Q: The target is a MoaD/ThiS family protein from bacteria, and the binder is a nanobody. What chemical problem does this site pose? Residues are numbered straight along each chain, not by an antibody scheme.
Target sequence: MPKLTVRLYATLRDLVGGRKAIEVEVPDGATVEDLVQALLEQYPELKPQILRQDGSLEPSVHVFLNGRDYHYLPDGIRTVVTTPGLEIDIFPPVGGG
Starting nanobody: DVQLVESGGGLVQPGGSLRLSCAYSGSIDNIRAMDWYRQAPGKERELVAGINLRSPDPADSTNYADSVKGRFTISRDSAKNTVYLQMNSLKPEDTAVYYCNALTLTEYYIYHYWGQGTQVTVSS

Modelled complex:
């Protein structure tokens, strides 16, 4: 299973003990959606900041792929994230303080 | 803060070439990506090409809008703190103001910085 380095920001960083980056194991050919699932299985403490009450991905969470928010990529949440050298940054919902 | 200065725009005939430059300065350590956008009169600003500036990987990741693939190339010279957009086989529909954008991610904030733009006009 590929290992991805995921950079975390803001309150997500606090939830992993201040680590700026974590390793996430994902299936071959994983998408953003698969990454989120794997992330939360391996780091369940992130759930309150990543998921809505109904268990779906909070739309205001930013997942940047090489500096591009997945919301604006052609494949959206189905964008493949196992491309070699891909840089992944995740921000929790920003706003309201 | 990050300052971005675009240059290299101008008037060119269809089929011609131009090279745009974007010099970046200031608090550049937090830059994660740089993009070229363009805006034609009466249209929304659209992404043209992007490059990831992270070191130590010397092979930057690049991406392109479908309308420019095979014709435009984004690159950088890290020694000069400059990103380039090489535009070949230019078409009238490439006419626009081209903007450089830098995405910075600090611990708590997402910032985009924009240049003032450089005009590219493709006309016979």
């Amino acid at each position: 299973m590929p290992k991805l380095t995921v950079r975390l920001y803001a309150t997500l960083r606090d939830l992993v003990g201040g680590r700026k980056a974590i390793e996430v194991e994902v299936p071959d050919g994983a998408t953003v959606e698969d990454l989120v699932q794997a992330l939360l299985e391996q780091y369940p403490e992130l759930k309150p900041q990543i998921l809505r009450q109904d268990g779906s991905l909070e739309p205001s969470v930013h997942v940047f792929l090489n500096g591009r928010d997945y919301h604006y990529l052609p494949d959206g949440i189905r964008t493949v994230v196992t491309t070699p050298g891909l840089e992944i940054d995740i921000f929790p919902p920003v706003g309201g303080g | 803060d990050v300052q971005l200065v675009e240059s290299g725009g101008g008037l060119v005939q269809p089929g011609g070439s131009l090279r745009l430059s974007c010099a970046y300065s200031g608090s550049i350590d937090n830059i994660r990506a740089m993009d070229w956008y363009r805006q034609a009169p009466g249209k929304e600003r659209e992404l043209v090409a992007g490059i990831n500036l992270r070191s130590p990987d010397p092979a930057d990741s690049t991406n392109y809008a479908d309308s420019v693939k095979g014709r435009f190339t984004i690159s950088r010279d890290s020694a000069k703190n400059t990103v380039y957009l090489q535009m070949n086989s230019l078409k009238p529909e490439d006419t626009a103001v081209y903007y450089c954008n830098a995405l910075t991610l600090t611990e708590y904030y997402i910032y985009h910085y924009w240049g003032q733009g450089t005009q590219v006009t493709v006309s016979s």

A: The target surface is mixed. R7, R13 and R68 bring positive charge, E87 and D89 bring negative charge, and Y9, H62, F64 and F91 offer rings and greasy surface. A binder has to match each charge with its opposite while still covering the hydrophobic part. All structures and binding effects discussed here are inferred by computation; none has been observed in an experiment. The starting design is the first baseline, and the model can't place it on the target with confidence, so its contacts can't be read.

Q: Which direction does the affinity for the target move with D35W, in the first binding loop, CDR1?

A: Downward, by prediction. Neither version is placed reliably, so no contact explains the drop. The change swaps a small, negatively charged side chain for a large, neutral aromatic one, and the extra bulk may be what this position tolerates poorly. The baseline stays as it is.

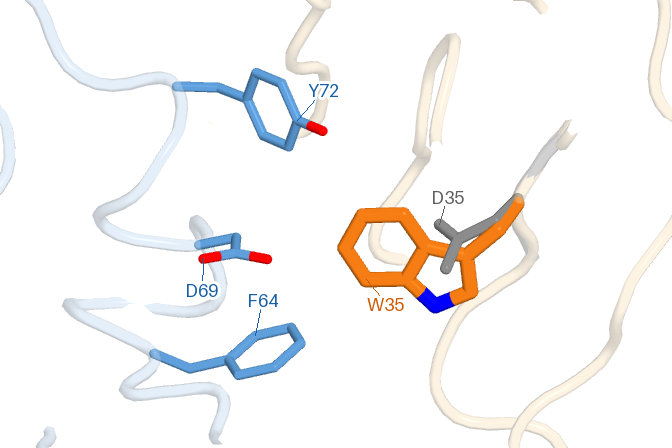
D35W on the binder, old side chain gray and new one orange, with the old binder laid onto the new pose and target residues F64, D69 and Y72 in blue. Each close-up shows one of several predicted models, with close polar atoms joined by dashes; the discussion ignores those that don't recur across predictions.

Q: Should the design combining D35G in CDR1 with L105I and I110V in CDR3 be considered a downgrade from the baseline?

A: No, essentially a lateral move, as predicted. The two CDR3 changes trade one greasy side chain for another of similar character, which may be why little shifts. D35G is more drastic, since it removes the side chain and its charge, but its own effect can't be separated from the others. With no dependable pose, the contacts are silent, and the baseline is kept.

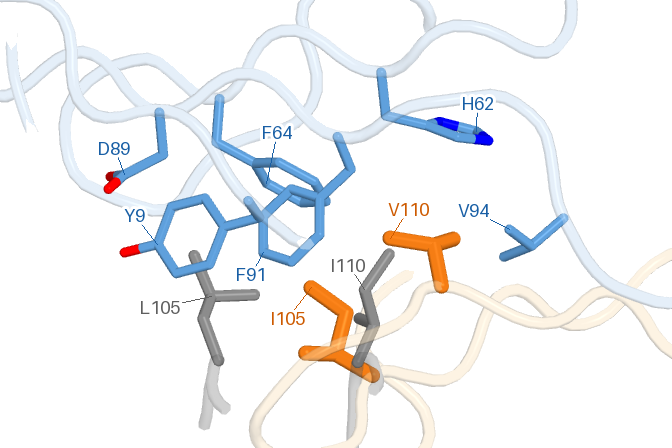
L105I and I110V on the binder, with target residues Y9, H62, F64, D89, F91 and V94.

Q: Is the design with L103F, L105F and Y109T, all in CDR3, an upgrade?

A: No, a predicted downgrade. Two leucines become larger aromatic residues while a tyrosine loses its ring and becomes a small polar threonine. The three arrive together and the pose is uncertain, so none can be singled out. The baseline is unchanged.

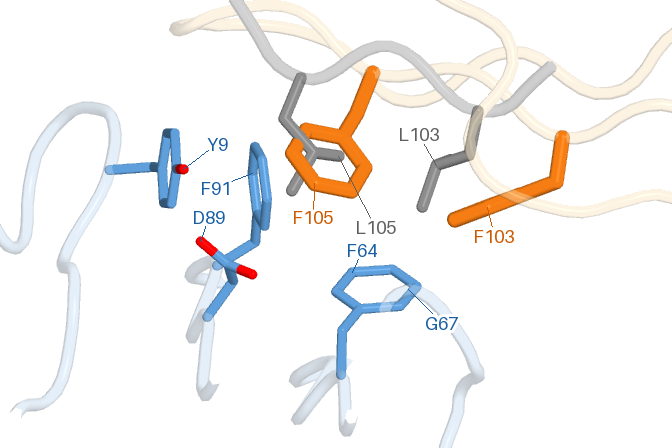
L103F and L105F on the binder, with target residues Y9, F64, G67, D89 and F91.

Q: Assume I110S is introduced in CDR3. Is binding to the target predicted to drop?

A: Yes, it's predicted to drop. This is a single change, so the loss belongs to it, although no trustworthy contacts show how. Serine is small and polar where isoleucine is greasy, so a likely reason is that position 110 needs hydrophobic character. The baseline remains the starting design.

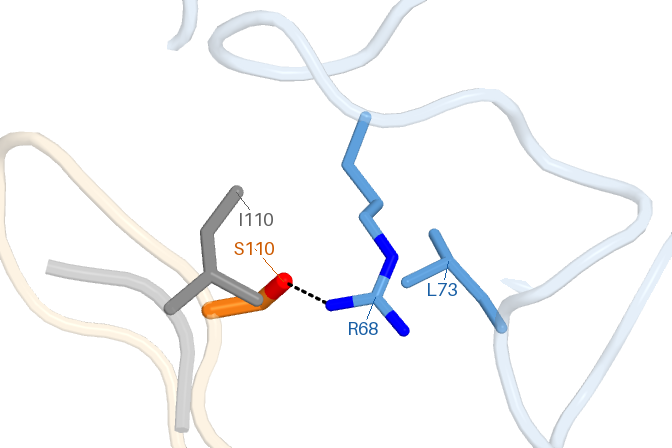
I110S on the binder, with the old binder laid onto the new pose and target residues R68 and L73.

Q: Which direction does affinity move with N52V and R54S in CDR2 plus L105S in CDR3?

A: Downward, the prediction says. N52V removes a polar group, R54S removes a positive charge, and L105S replaces a greasy side chain with a small polar one. Any of them could be responsible, and the model offers no reliable contacts to decide between them. The baseline carries on.

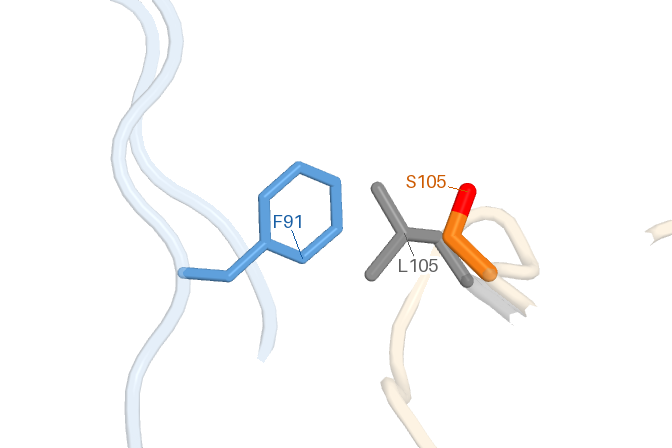
L105S on the binder, with the old binder laid onto the new pose and target residue F91.

Q: Should the E107G design, changed in CDR3, be considered a downgrade from the baseline?

A: Yes, a predicted downgrade. Glycine has no side chain, so the negative charge of E107 disappears. On a target with several exposed arginines, that charge is plausibly useful, though no confident pose shows it at work. The baseline stays put.

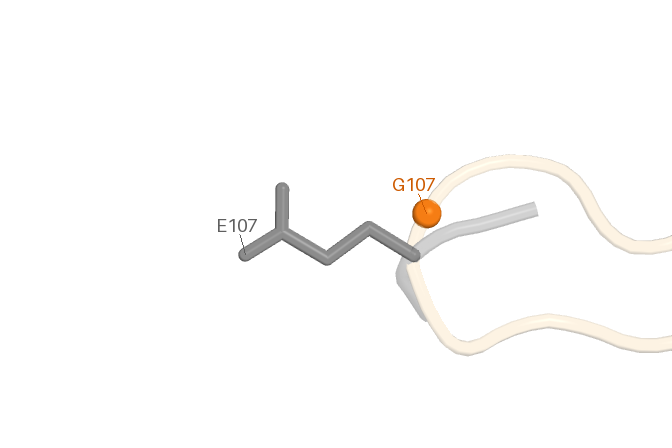
E107G on the binder, with the old binder laid onto the new pose and no target residue close enough to be drawn.

Q: Is A33Y, in CDR1, an upgrade?

A: Yes, a predicted upgrade, and it becomes the new baseline. The modelled complex can now be read with confidence. Y33 hydrogen-bonds to the target's R7 and E87 and rests against N66, G67 and E87. Alanine's small methyl group has no means of making those hydrogen bonds, so the larger, partly polar tyrosine probably supplies the gain.

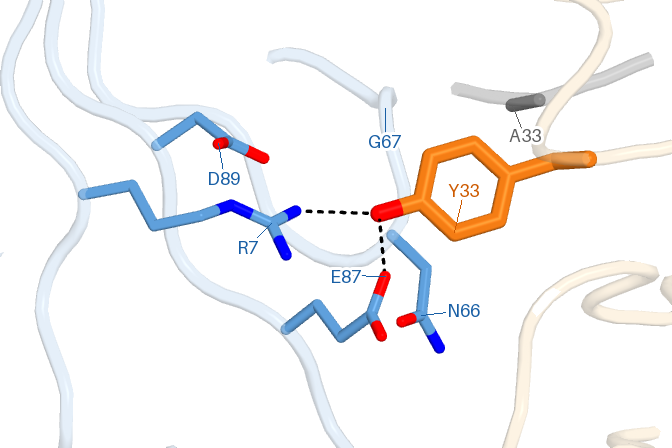
A33Y on the binder, with target residues R7, N66, G67, E87 and D89.

Q: Assume E107Y, Y108V and Y109R are introduced together in CDR3. Is binding predicted to drop?

A: Yes, predicted to drop by a large margin. In the baseline, E107 forms a salt bridge with the target's R13, Y108 lies against A10, and Y109 makes only slight contact with F91. The variant has no dependable pose. Tyrosine can't replace the charge of E107, which is a likely part of the loss, but the other two changes may contribute. The A33Y design remains the baseline.

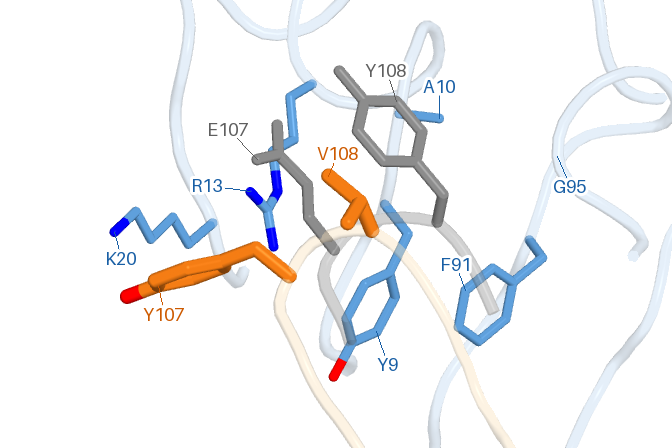
E107Y and Y108V on the binder, laid onto the earlier design's pose, with target residues Y9, A10, R13, K20, F91 and G95.

Q: Which direction does affinity move with Y33R in CDR1 plus L105Q and E107K in CDR3?

A: Downward, and far, by prediction. The changes put at risk Y33's contacts with R7, E87, N66 and G67, L105's contact with Y9 and D89, and E107's salt bridge with R13. E107K would set a positive charge where R13 needs a negative one, a plausible source of trouble, though the shares can't be divided. The variant isn't placed confidently, and the baseline holds.

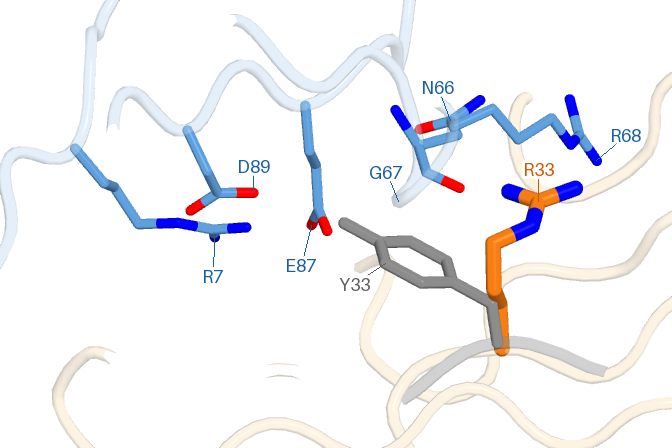
Y33R on the binder, laid onto the earlier design's pose, with target residues R7, N66, G67, R68, E87 and D89.

Q: Should the design with E107D, Y109G and I110P, all in CDR3, be considered a downgrade from the baseline?

A: Yes, a large predicted downgrade. E107D keeps the negative charge on a shorter side chain, Y109G gives up a ring that only grazes F91, and I110P alters a residue that covers F64 and F91. The model loses its confident pose, so the contacts don't reveal which change, or which pairing, does the damage. The baseline is retained.

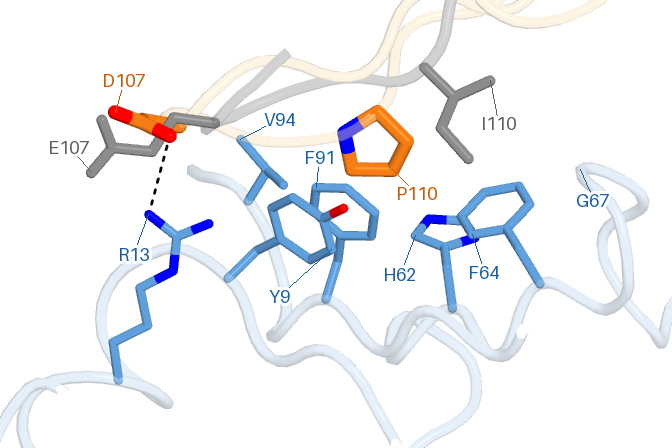
E107D and I110P on the binder, with target residues Y9, R13, H62, F64, G67 and F91, and V94.

Q: Is L105F, alone in CDR3, an upgrade?

A: No, a predicted downgrade. That is surprising, because F105 keeps L105's contacts with Y9 and D89 and adds F64 and F91, while I110 gains H62. Elsewhere, R32 loses its salt bridge with E87, and Y33 loses its hydrogen bond to R7 and its packing against E87. Those polar losses may outweigh the greasy gains, but the contacts don't settle it. The baseline keeps L105.

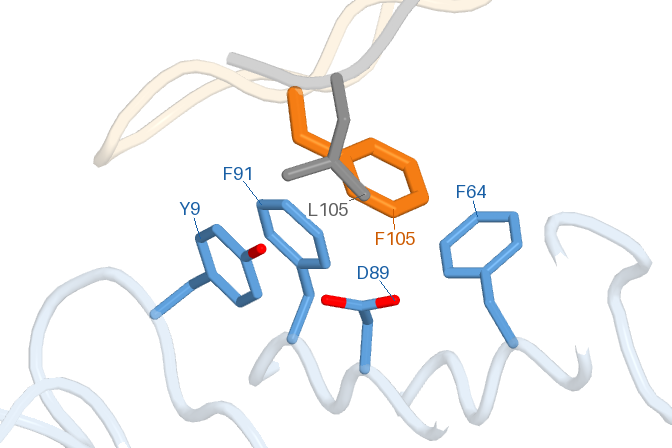
L105F on the binder, with target residues Y9, F64, D89 and F91.

Q: Assume D35T in CDR1 is combined with Y108S and Y109I in CDR3. Is binding predicted to drop?

A: Yes, predicted to drop a long way. D35 forms a salt bridge with the target's R68 in the baseline, Y108 lies against A10, and Y109 touches F91 lightly. Threonine carries no charge to pair with R68, which probably hurts, yet the bundle prevents a firm assignment. No reliable pose remains, and the baseline is unchanged.

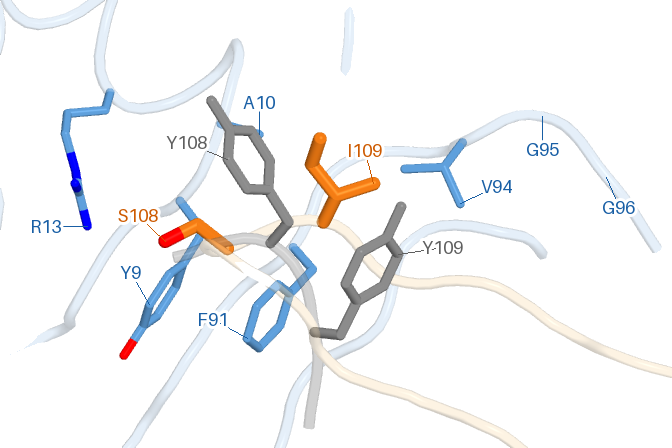
Y108S and Y109I on the binder, with target residues Y9, A10, R13, F91, V94, G95 and G96.

Q: Which direction does affinity move with L105F, E107D and I110P together in CDR3?

A: Upward, and far, by prediction; this is the new baseline. F105 reaches Y9, F64, D89 and F91. D107 keeps the salt bridge with R13, and its backbone hydrogen-bonds with that of A10. P110 covers H62 as well as F64 and F91, and L103 now meets F64. The same R32 and Y33 contacts vanish as with L105F alone, so those losses aren't decisive by themselves. The three changes seem to work as a set, and the gain can't be split among them here.

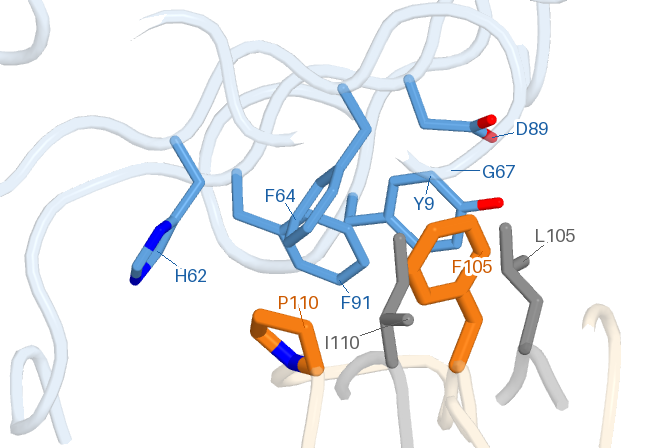
L105F and I110P on the binder, with target residues Y9, H62, F64, G67, D89 and F91.

Q: Should Y33D, in CDR1, be considered a downgrade from this baseline?

A: Yes, a large predicted downgrade. Y33 lies against N66 and G67 and hydrogen-bonds to E87, and the aspartate variant loses its confident pose. Aspartate has no ring and brings a negative charge close to the negative E87, a likely mismatch. Y33 stays in the baseline.

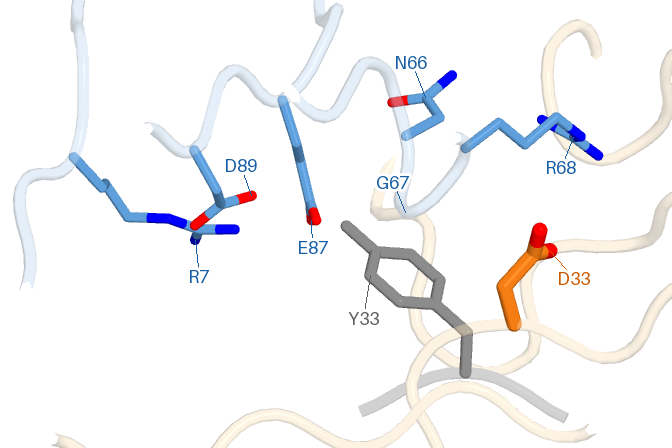
Y33D on the binder, with target residues R7, N66, G67, R68, E87 and D89.

Q: Is F105L, which restores the original CDR3 residue, an upgrade?

A: No, a large predicted downgrade. L105 still touches Y9, D89 and F91 but loses F64. The R32 salt bridge with E87 and the Y33 hydrogen bond to R7 both return, and D107 also lies against R13, yet they don't compensate. Losing the aromatic ring is the likely cause. Since L105F alone scores as a loss beside E107 and I110, the ring's value appears to depend on its neighbors. F105 stays.

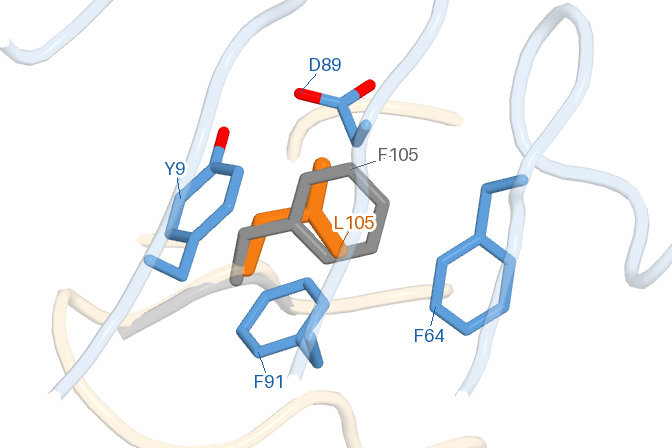
F105L on the binder, with target residues Y9, F64, D89 and F91.

Q: Assume N52Y is introduced in CDR2. Is binding predicted to drop?

A: Yes, predicted to drop far. Y52 keeps N52's hydrogen bond to E87 and adds packing against N66, G67 and E87. Y33 shifts its hydrogen bond from E87 to R68, and R54 comes near R7, where two positive charges repel. That may contribute, but the contacts don't fully explain so large a loss. The baseline keeps N52.

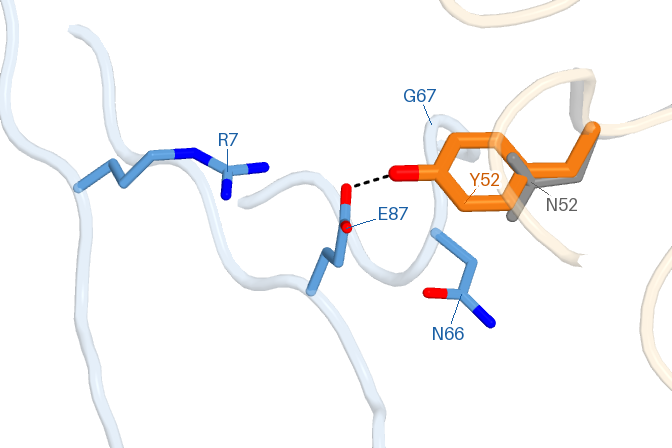
N52Y on the binder, with the old binder laid onto the new pose and target residues R7, N66, G67 and E87.

Q: Which design finishes as the best, then?

A: The one carrying A33Y, L105F, E107D and I110P, predicted to be far better than the start, with a confidently modelled interface.
Final nanobody: DVQLVESGGGLVQPGGSLRLSCAYSGSIDNIRYMDWYRQAPGKERELVAGINLRSPDPADSTNYADSVKGRFTISRDSAKNTVYLQMNSLKPEDTAVYYCNALTFTDYYPYHYWGQGTQVTVSS

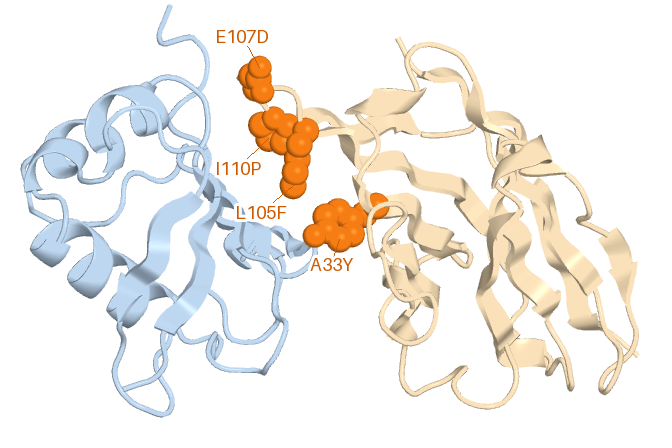
The whole final complex, target pale blue and binder pale orange, with the side chains that differ from the start as orange spheres.

Q: What does this target want from a binder?

A: The predictions favor a tyrosine at 33, where it meets N66, G67 and E87; alanine and aspartate both fare worse there, and arginine fails within a bundle. In CDR3, they favor a negative charge at 107 facing R13. Removing it is predicted to hurt on its own, and tyrosine or lysine there appears only in failing bundles. Aspartate succeeds alongside F105 and P110, but not in the bundle with Y109G and I110P.

Position 105 wants a greasy side chain over Y9 and F91, and phenylalanine is favored only once D107 and P110 are present. Position 110 also wants hydrophobic character against F64 and F91: serine is predicted to weaken binding, valine looks neutral in a bundle, and proline's benefit is tied to its partners.

Keeping N52, which hydrogen-bonds to E87, is favored over tyrosine. D35 pairs with R68, and tryptophan is a poor substitute, though the evidence on glycine and threonine is clouded by other changes. Y108, against A10, is probably worth keeping, with the same caution. What to avoid is positive charge near R7 or R13, negative charge beside E87, and the assumption that more contacts mean tighter binding. R32 still sits close to R7 in the final model, an unresolved clash of like charges.